Client: The target is a bacterial polyhydroxyalkanoic acid synthase: MNKPLTVTIPHQLGREEAKRRLVTGIGQARGYLETVASRIEEQWTGDRLDFHLVALAQAVSGRIDVLDDRVEMEVQLPWALGLLANKIKDRVQRQGTLMLEKKS

The starting nanobody is: ELQLVESGGGLVQAGGSLTVSCAASGFTDGYLIAGWSRQAPGKERELVAYIDPGGSIVYEDTVKGRFTISRDNAKNTLYLQMNSLKPEDTAMYYCARLVDDDILRLYWGQGTQVTVSG

Computed backbone of the complex, before any changes:
């Protein structure tokens, strides 16, 4: 049993604007992700995104919850991707922070 | 363009040993992980062993203790030493490299067949 990867990205946008930016950012990332992953599926239910994909021949699933002051992400990484866990966490944290940065 | 070429596959008796190699050519800057997957007939491809640039290694449980991944950075070559081979190790073995060069790119070789009899 592998421990899930968790990332929390604080923001000052409010839930509605944070979700809008995530929808845009995920849309932009999908084409990019298709170069390294397949069977990419995502589904929004209110302010929660559930996702599934295959990368390195391994099923990956997770969720993103959009809250008023933060975004919380949880990813179920298979054992074989454990070497990538810290790198994925760092990159998601960095890119998420940039995406949700207040720039008005 | 990065190209990966596997070699060293063949027919081996159960209990035997075999080493497969993966030579990388072309662009060789930075990678996130490199390693081996295998695909048996009629089955999905599965991960076998992976290594990162710092030398940390992960093995699939059924090969741990029998297989050893290693690399020669001077030759840009990745190795998989397979000992105590079993018929269930029969598969096409593919090397892979995940590269982060402005975008993430996943490269696969064409594969080398390993067949374990007996």
């Amino acid at each position: 049993m592998n421990k899930p990867l968790t990332v929390t990205i604080p923001h000052q946008l409010g839930r509605e604007e944070a979700k809008r930016r995530l929808v845009t950012g995920i849309g932009q990332a999908r084409g990019y992700l298709e170069t390294v992953a397949s069977r990419i599926e995502e589904q929004w239910t209110g302010d929660r995104l559930d996702f599934h994909l295959v990368a390195l021949a391994q099923a990956v699933s997770g969720r993103i919850d959009v809250l008023d002051d933060r975004v919380e992400m949880e990813v179920q990484l298979p054992w074989a991707l454990g070497l990538l866990a810290n790198k994925i966490k760092d990159r998601v944290q960095r890119q998420g922070t940039l995406m949700l940065e207040k720039k008005s | 363009e990065l190209q990966l070429v596997e070699s060293g596959g063949g027919l081996v008796q159960a209990g035997g040993s075999l080493t497969v190699s993966c030579a990388a050519s072309g662009f060789t800057d930075g990678y996130l992980i490199a390693g081996w997957s295998r695909q048996a007939p009629g089955k999905e491809r599965e991960l076998v062993a992976y290594i990162d640039p710092g030398g940390s290694i992960v093995y699939e449980d059924t090969v741990k203790g029998r297989f050893t991944i290693s690399r020669d950075n001077a030759k840009n070559t990745l190795y998989l030493q397979m000992n105590s081979l079993k018929p269930e190790d029969t598969a096409m073995y593919y090397c892979a490299r995940l590269v982060d060069d402005d975008i993430l790119r996943l490269y696969w070789g064409q594969g080398t067949q390993v067949t374990v009899s007996g």

Consultant: All structures and outcomes here are computed predictions, and none has been tested by experiment.

Client: Is this binder improved by I57L, numbering each chain sequentially?

Consultant: It appears not; predicted binding stays about the same. This CDR2 position only grazes the target's L83 with either isoleucine or leucine. The starting design remains the current lead.

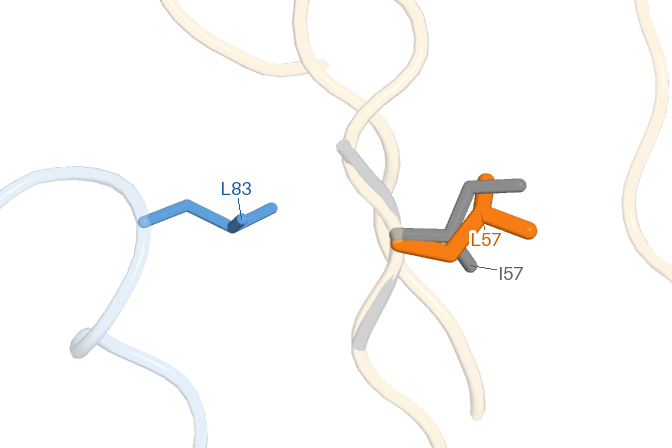
I57L beside target L83, with the old side chain gray, the new one orange and target residues blue. The close-ups each come from a single predicted structure, whose polar contacts are dashed; the text goes by what most predictions agree on, which may be fewer bonds.

Client: Rate V58K as positive, negative, or null for affinity.

Consultant: Negative, as predicted. V58 in CDR2 rests against the target's W79 and L83, and with lysine the binder cannot be placed reliably. A charged side chain probably suits this hydrophobic patch poorly, so valine stays.

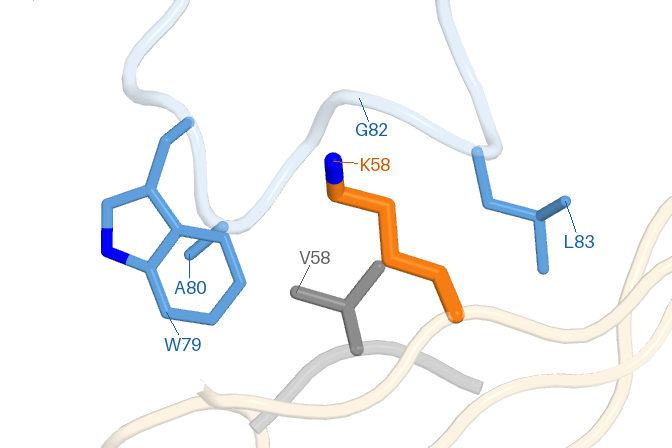
V58K with target W79, A80, G82 and L83.

Client: How would L104W change the binder's engagement with the target?

Consultant: It is predicted to strengthen engagement, and this mutant becomes the current lead. Both residues at this CDR3 position make a backbone hydrogen bond to target T35. Leucine lies against target V36, whereas tryptophan reaches the target's helical K87, I88 and R91. Its broad ring probably suits the isoleucine and the long aliphatic stems of the two basic residues, outweighing a lost contact between binder L32 and target L84.

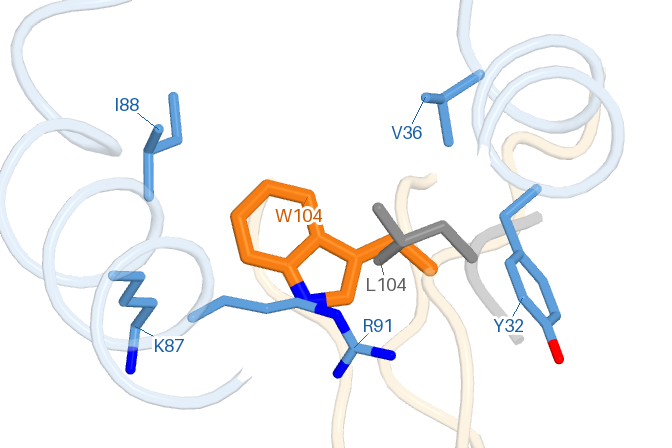
L104W with target Y32, V36, K87, I88 and R91.

Client: I'd welcome your opinion on whether D52P pushes affinity up or down.

Consultant: Down, by prediction, so it is dropped. Proline in CDR2 settles against target L83, which aspartate only skims, and binder L32 and D100 gain contacts. However, binder L47, V58 and E60 lose target A80, L83 and W79, respectively. The rigid proline may shift how this face sits.

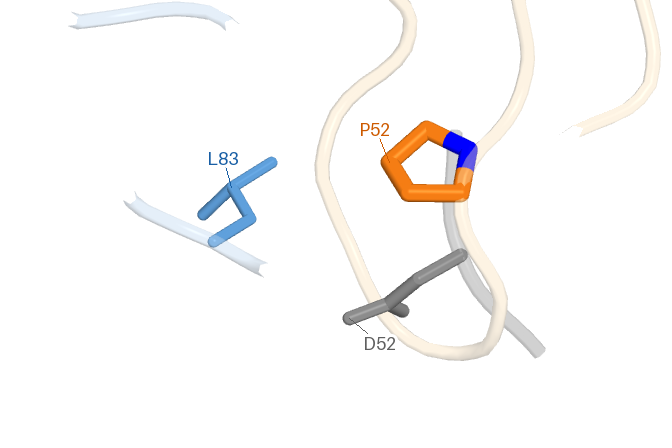
D52P beside target L83.

Client: Does D102G improve the binder?

Consultant: It appears not; expected binding is unchanged, and the swap is set aside. This CDR3 residue has a backbone hydrogen bond to target R91, which glycine preserves without needing a side chain.

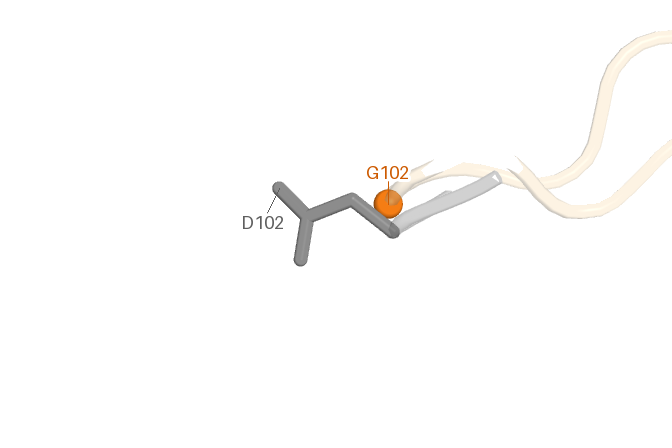
D102G, with no target residue near enough to draw.

Client: Is Y50T positive, negative, or null for affinity?

Consultant: Null, in the prediction. Y50 in CDR2 hydrogen bonds to the target backbone at A80, L81 and G82 and leans on A80 and L83. Threonine makes only glancing contacts, and binder L98 loses target L84. The contacts don't explain why this costs so little. Tyrosine stays.

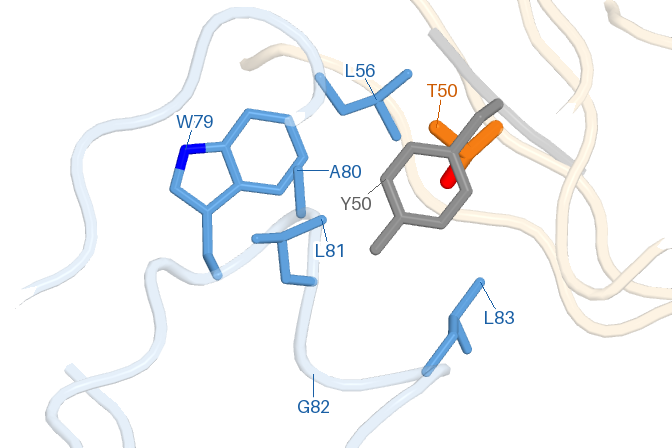
Y50T with target L56, W79, A80, L81, G82 and L83.

Client: What would W104S do to engagement?

Consultant: It greatly weakens predicted engagement, so tryptophan stays. No dependable binding arrangement emerges with serine. A small polar side chain presumably cannot replace the ring's coverage of target K87, I88 and R91.

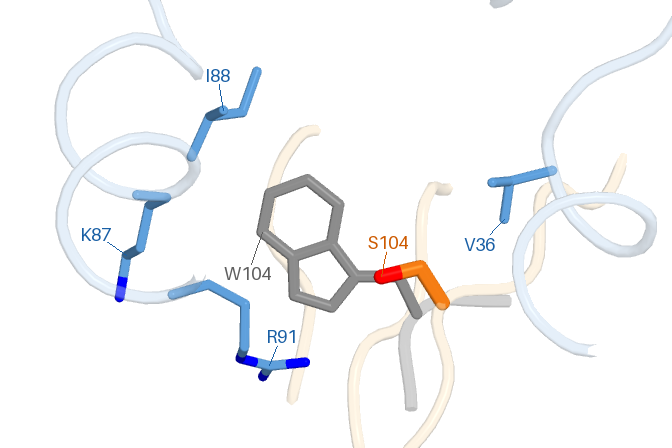
W104S with target V36, K87, I88 and R91.

Client: Does L106V push affinity up or down?

Consultant: Neither direction, the predictions suggest. In CDR3, the shorter valine keeps target L56 but loses target V36 and the backbone pairing with T35. Binder W104 also loses its bond to T35, and binder L98 its contact with V36. Binder W108 picks up L56, perhaps compensating. The current lead stands.

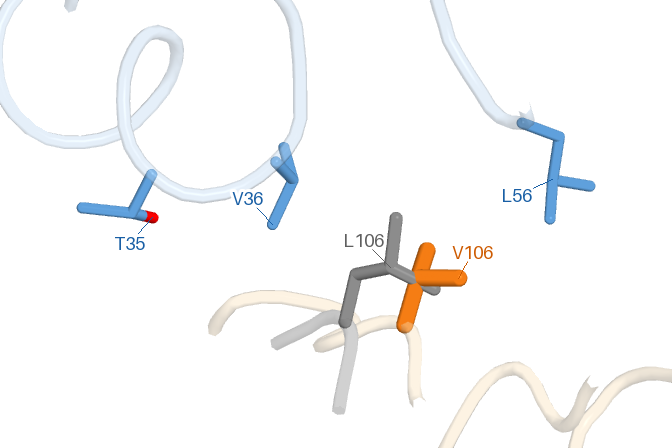
L106V with target T35, V36 and L56.

Client: Is the binder improved by Y59W?

Consultant: It appears not; modelled binding holds level, and the swap is left out. Either aromatic residue at this CDR2 position merely brushes target W79. Elsewhere, binder V58 gains target A80 while binder L98 loses target V36.

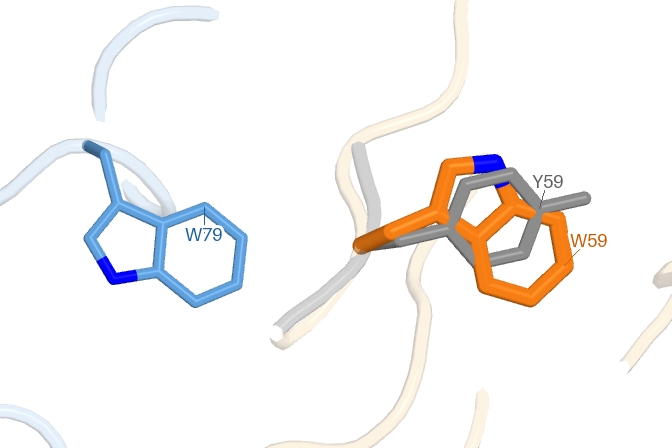
Y59W beside target W79.

Client: How do you rate D52L for affinity?

Consultant: Negative, by prediction, and the mutant has no trustworthy placement. Aspartate hardly meets target L83, so direct contacts don't explain its value. Since both proline and leucine do worse, it may support the shape of CDR2, and it is retained.

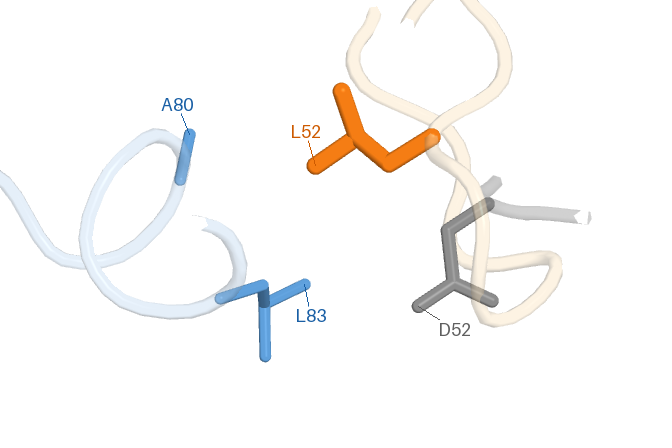
D52L with target A80 and L83.

Client: How would W104S and L106V together change engagement?

Consultant: They are expected to weaken it, and neither is kept. The complex is too uncertain to assign new contacts. Alone, L106V is neutral and W104S harmful, so the likely cause is losing the ring against target K87, I88 and R91.

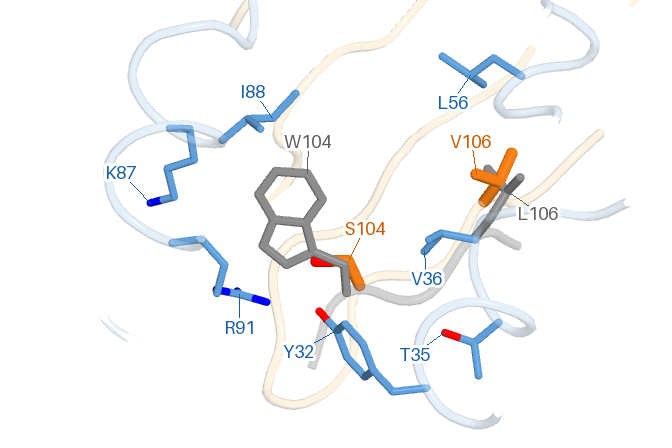
W104S and L106V with target T35, V36, L56, K87, I88 and R91.

Client: In your opinion, does S56D with I103K move affinity up or down?

Consultant: Neither way, as computed, so the current lead holds. Binder position 56 in CDR2 stays at the fringe of target L83. In CDR3, lysine lies against target Y32 as isoleucine does, plausibly using its aliphatic stem. Binder V58 gains target A80, while binder L106 loses its backbone bond with target T35.

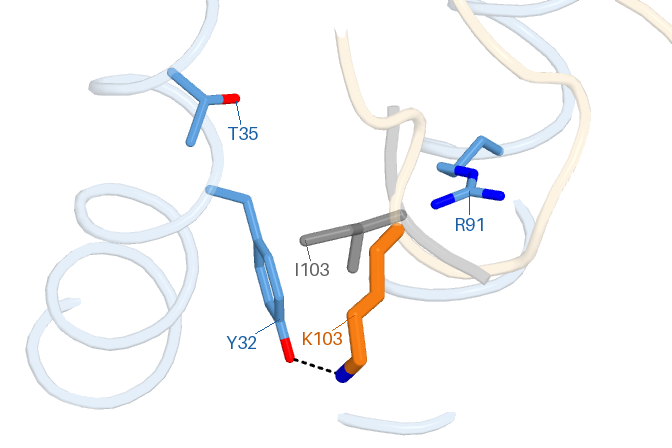
I103K with target Y32, T35 and R91.

Client: Is this binder improved by Y59R plus D102G?

Consultant: It appears so; predicted binding improves, and both swaps enter the current lead. Arginine, like tyrosine, only grazes target W79, and glycine here loses the backbone bond to target R91. The gains lie elsewhere: framework R45 makes a backbone hydrogen bond to target Q58, binder V58 meets target A80, and framework W108 meets target L56. That suggests a subtle reseating. D102G alone is neutral, but without Y59R alone we cannot separate arginine's effect from the pair's.

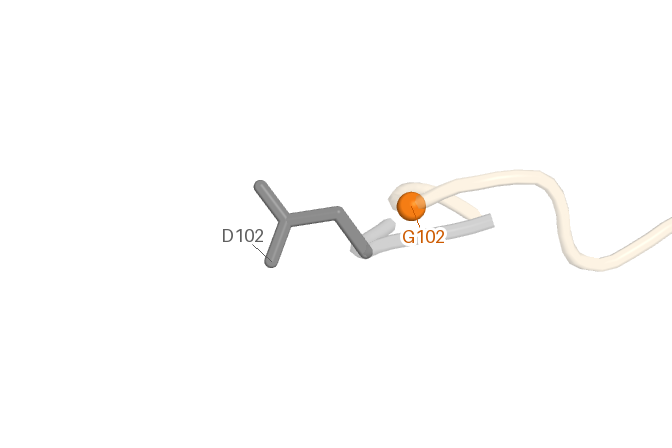
D102G, with no target residue within drawing range.

Client: Would you call R105H positive, negative, or null?

Consultant: Null for predicted affinity, so arginine stays. Histidine in CDR3 sits against target T35, which arginine only skirts. Binder D100 gains a salt bridge and binder G102 a backbone bond, both with target R91. Binder R45 loses its bond to target Q58 and binder Y50 loses target A80, so the changes may cancel.

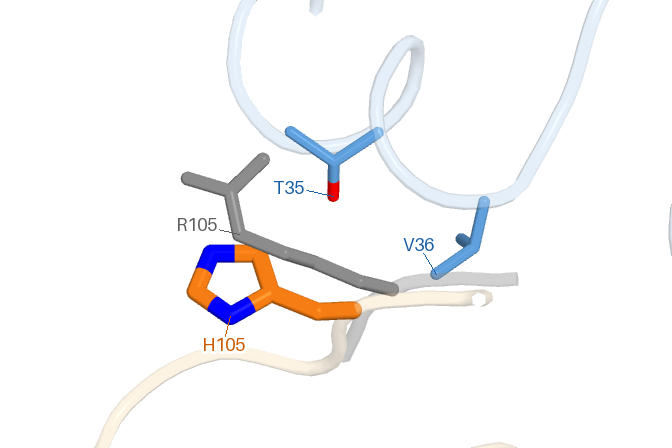
R105H with target T35 and V36.

Client: How does V58W affect engagement?

Consultant: It leaves modelled engagement about the same and is not adopted. Valine touches target W79, A80 and L83, while tryptophan keeps only A80. Other contacts rearrange, with binder Y50 gaining target L83 and binder I33 trading it for target L56. This position seems to tolerate bulk better than lysine's charge.

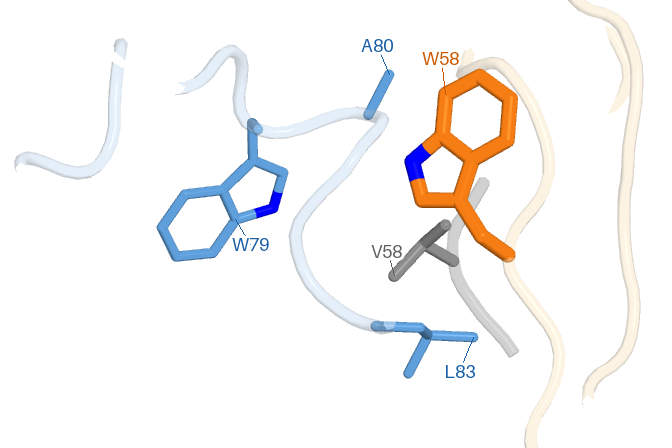
V58W with target W79, A80 and L83.

Client: Would W104T send affinity up or down?

Consultant: Down, according to the prediction. Threonine keeps the backbone bond to target T35, adds a hydrogen bond to target Y32 and touches target V36. These apparently cannot make up for leaving the target's K87, I88 and R91, so tryptophan remains.

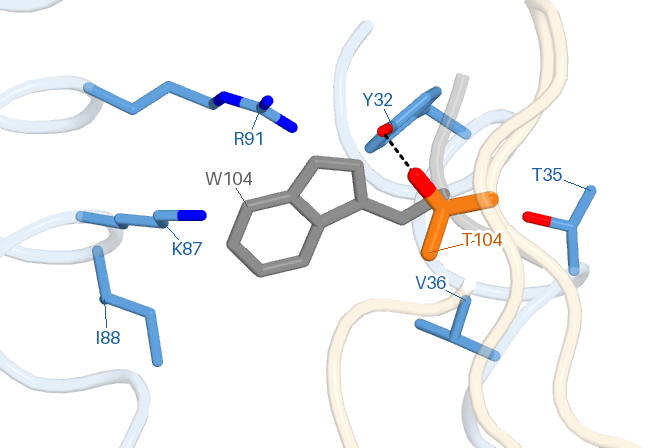
W104T with target Y32, T35, V36, K87, I88 and R91.

Client: Does R59K make a better binder?

Consultant: It appears not; predicted binding is similar, and arginine is kept. Both basic side chains scarcely reach target W79, and they seem interchangeable here, even though binder L106 gains target V36.

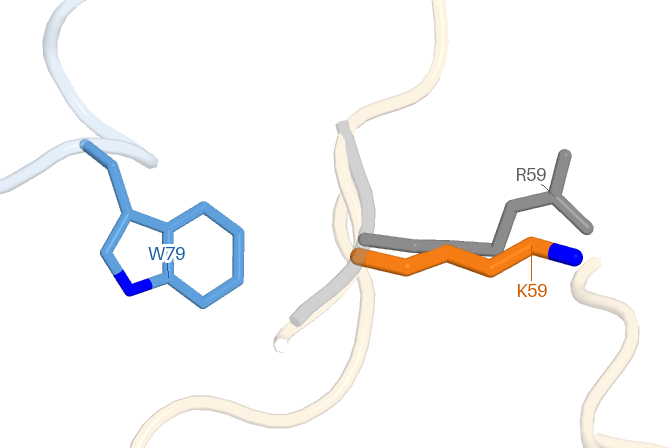
R59K beside target W79.

Client: Rate the reversal W104L for affinity.

Consultant: Null, most likely, on these predictions. Leucine gives up target K87, I88 and R91, but keeps the T35 bond, lies against target Y32 and V36, and pairs with the backbone of Y32. Binder D100 also gains Y32 and a salt bridge to R91, while framework R45 and L47 lose contacts. This alternative arrangement may explain why leucine matches tryptophan here despite trailing it in the starting design. The current lead keeps tryptophan.

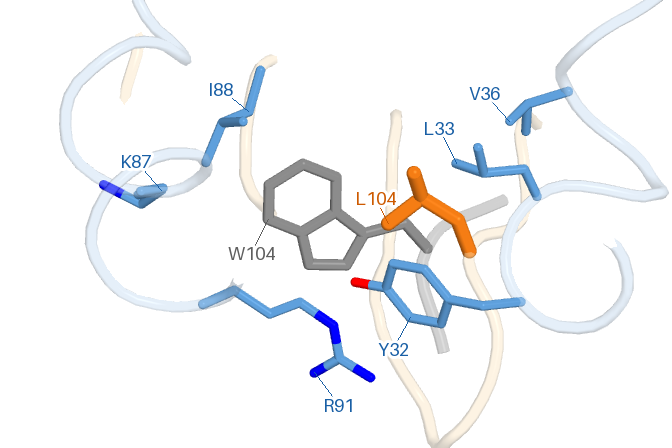
W104L with target Y32, L33, V36, K87, I88 and R91.

Client: How would L98W change engagement with the target?

Consultant: It greatly strengthens predicted engagement, and this mutant becomes the current lead. Leucine at this CDR3 position contacts only target V36, whereas tryptophan spans the target's V36, A55, L56, L81 and L84. The large ring probably fills a hydrophobic hollow that leucine leaves partly empty. Binder L106 also gains target V36, while binder V58 loses target A80.

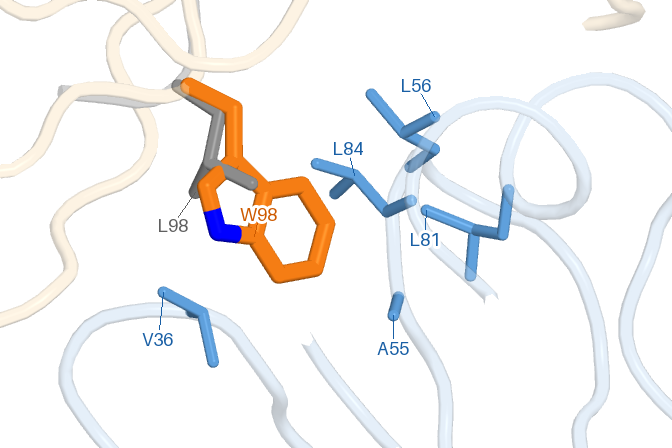
L98W with target V36, A55, L56, L81 and L84.

Client: Which design is best overall?

Consultant: That mutant, which carries Y59R, L98W, D102G and L104W. Its interface is confidently modelled, and it is predicted to bind far better than the start. Its sequence is: ELQLVESGGGLVQAGGSLTVSCAASGFTDGYLIAGWSRQAPGKERELVAYIDPGGSIVREDTVKGRFTISRDNAKNTLYLQMNSLKPEDTAMYYCARWVDDGIWRLYWGQGTQVTVSG

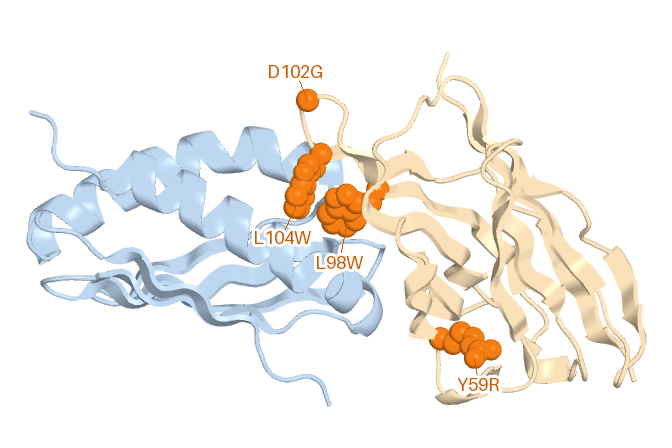
The whole final complex, with the target pale blue, the binder pale orange and side chains that differ from the start as orange spheres.

Client: What does this target want from a binder?

Consultant: The predictions favor broad hydrophobic coverage, led by CDR3. At binder position 98 they favor tryptophan, bridging target V36, A55, L56, L81 and L84. Position 104 calls for a sizeable hydrophobic residue: tryptophan against target K87, I88 and R91, although leucine does as well once Y59R and D102G are present. Backbone hydrogen bonds from binder W104 and L106 to target T35 accompany this packing.

Around that core, the binder's L32, I33, L47, Y50 and V58 cover the target helix from W79 to K87, while framework R45 and W108 meet the target's L56 to Q58. Binder positions 50, 56, 57, 103, 105 and 106 tolerate the swaps tried without benefit, and arginine or lysine serves at 59 alongside G102.

The predictions argue against small polar residues at binder position 104, lysine at 58, and proline or leucine in place of D52.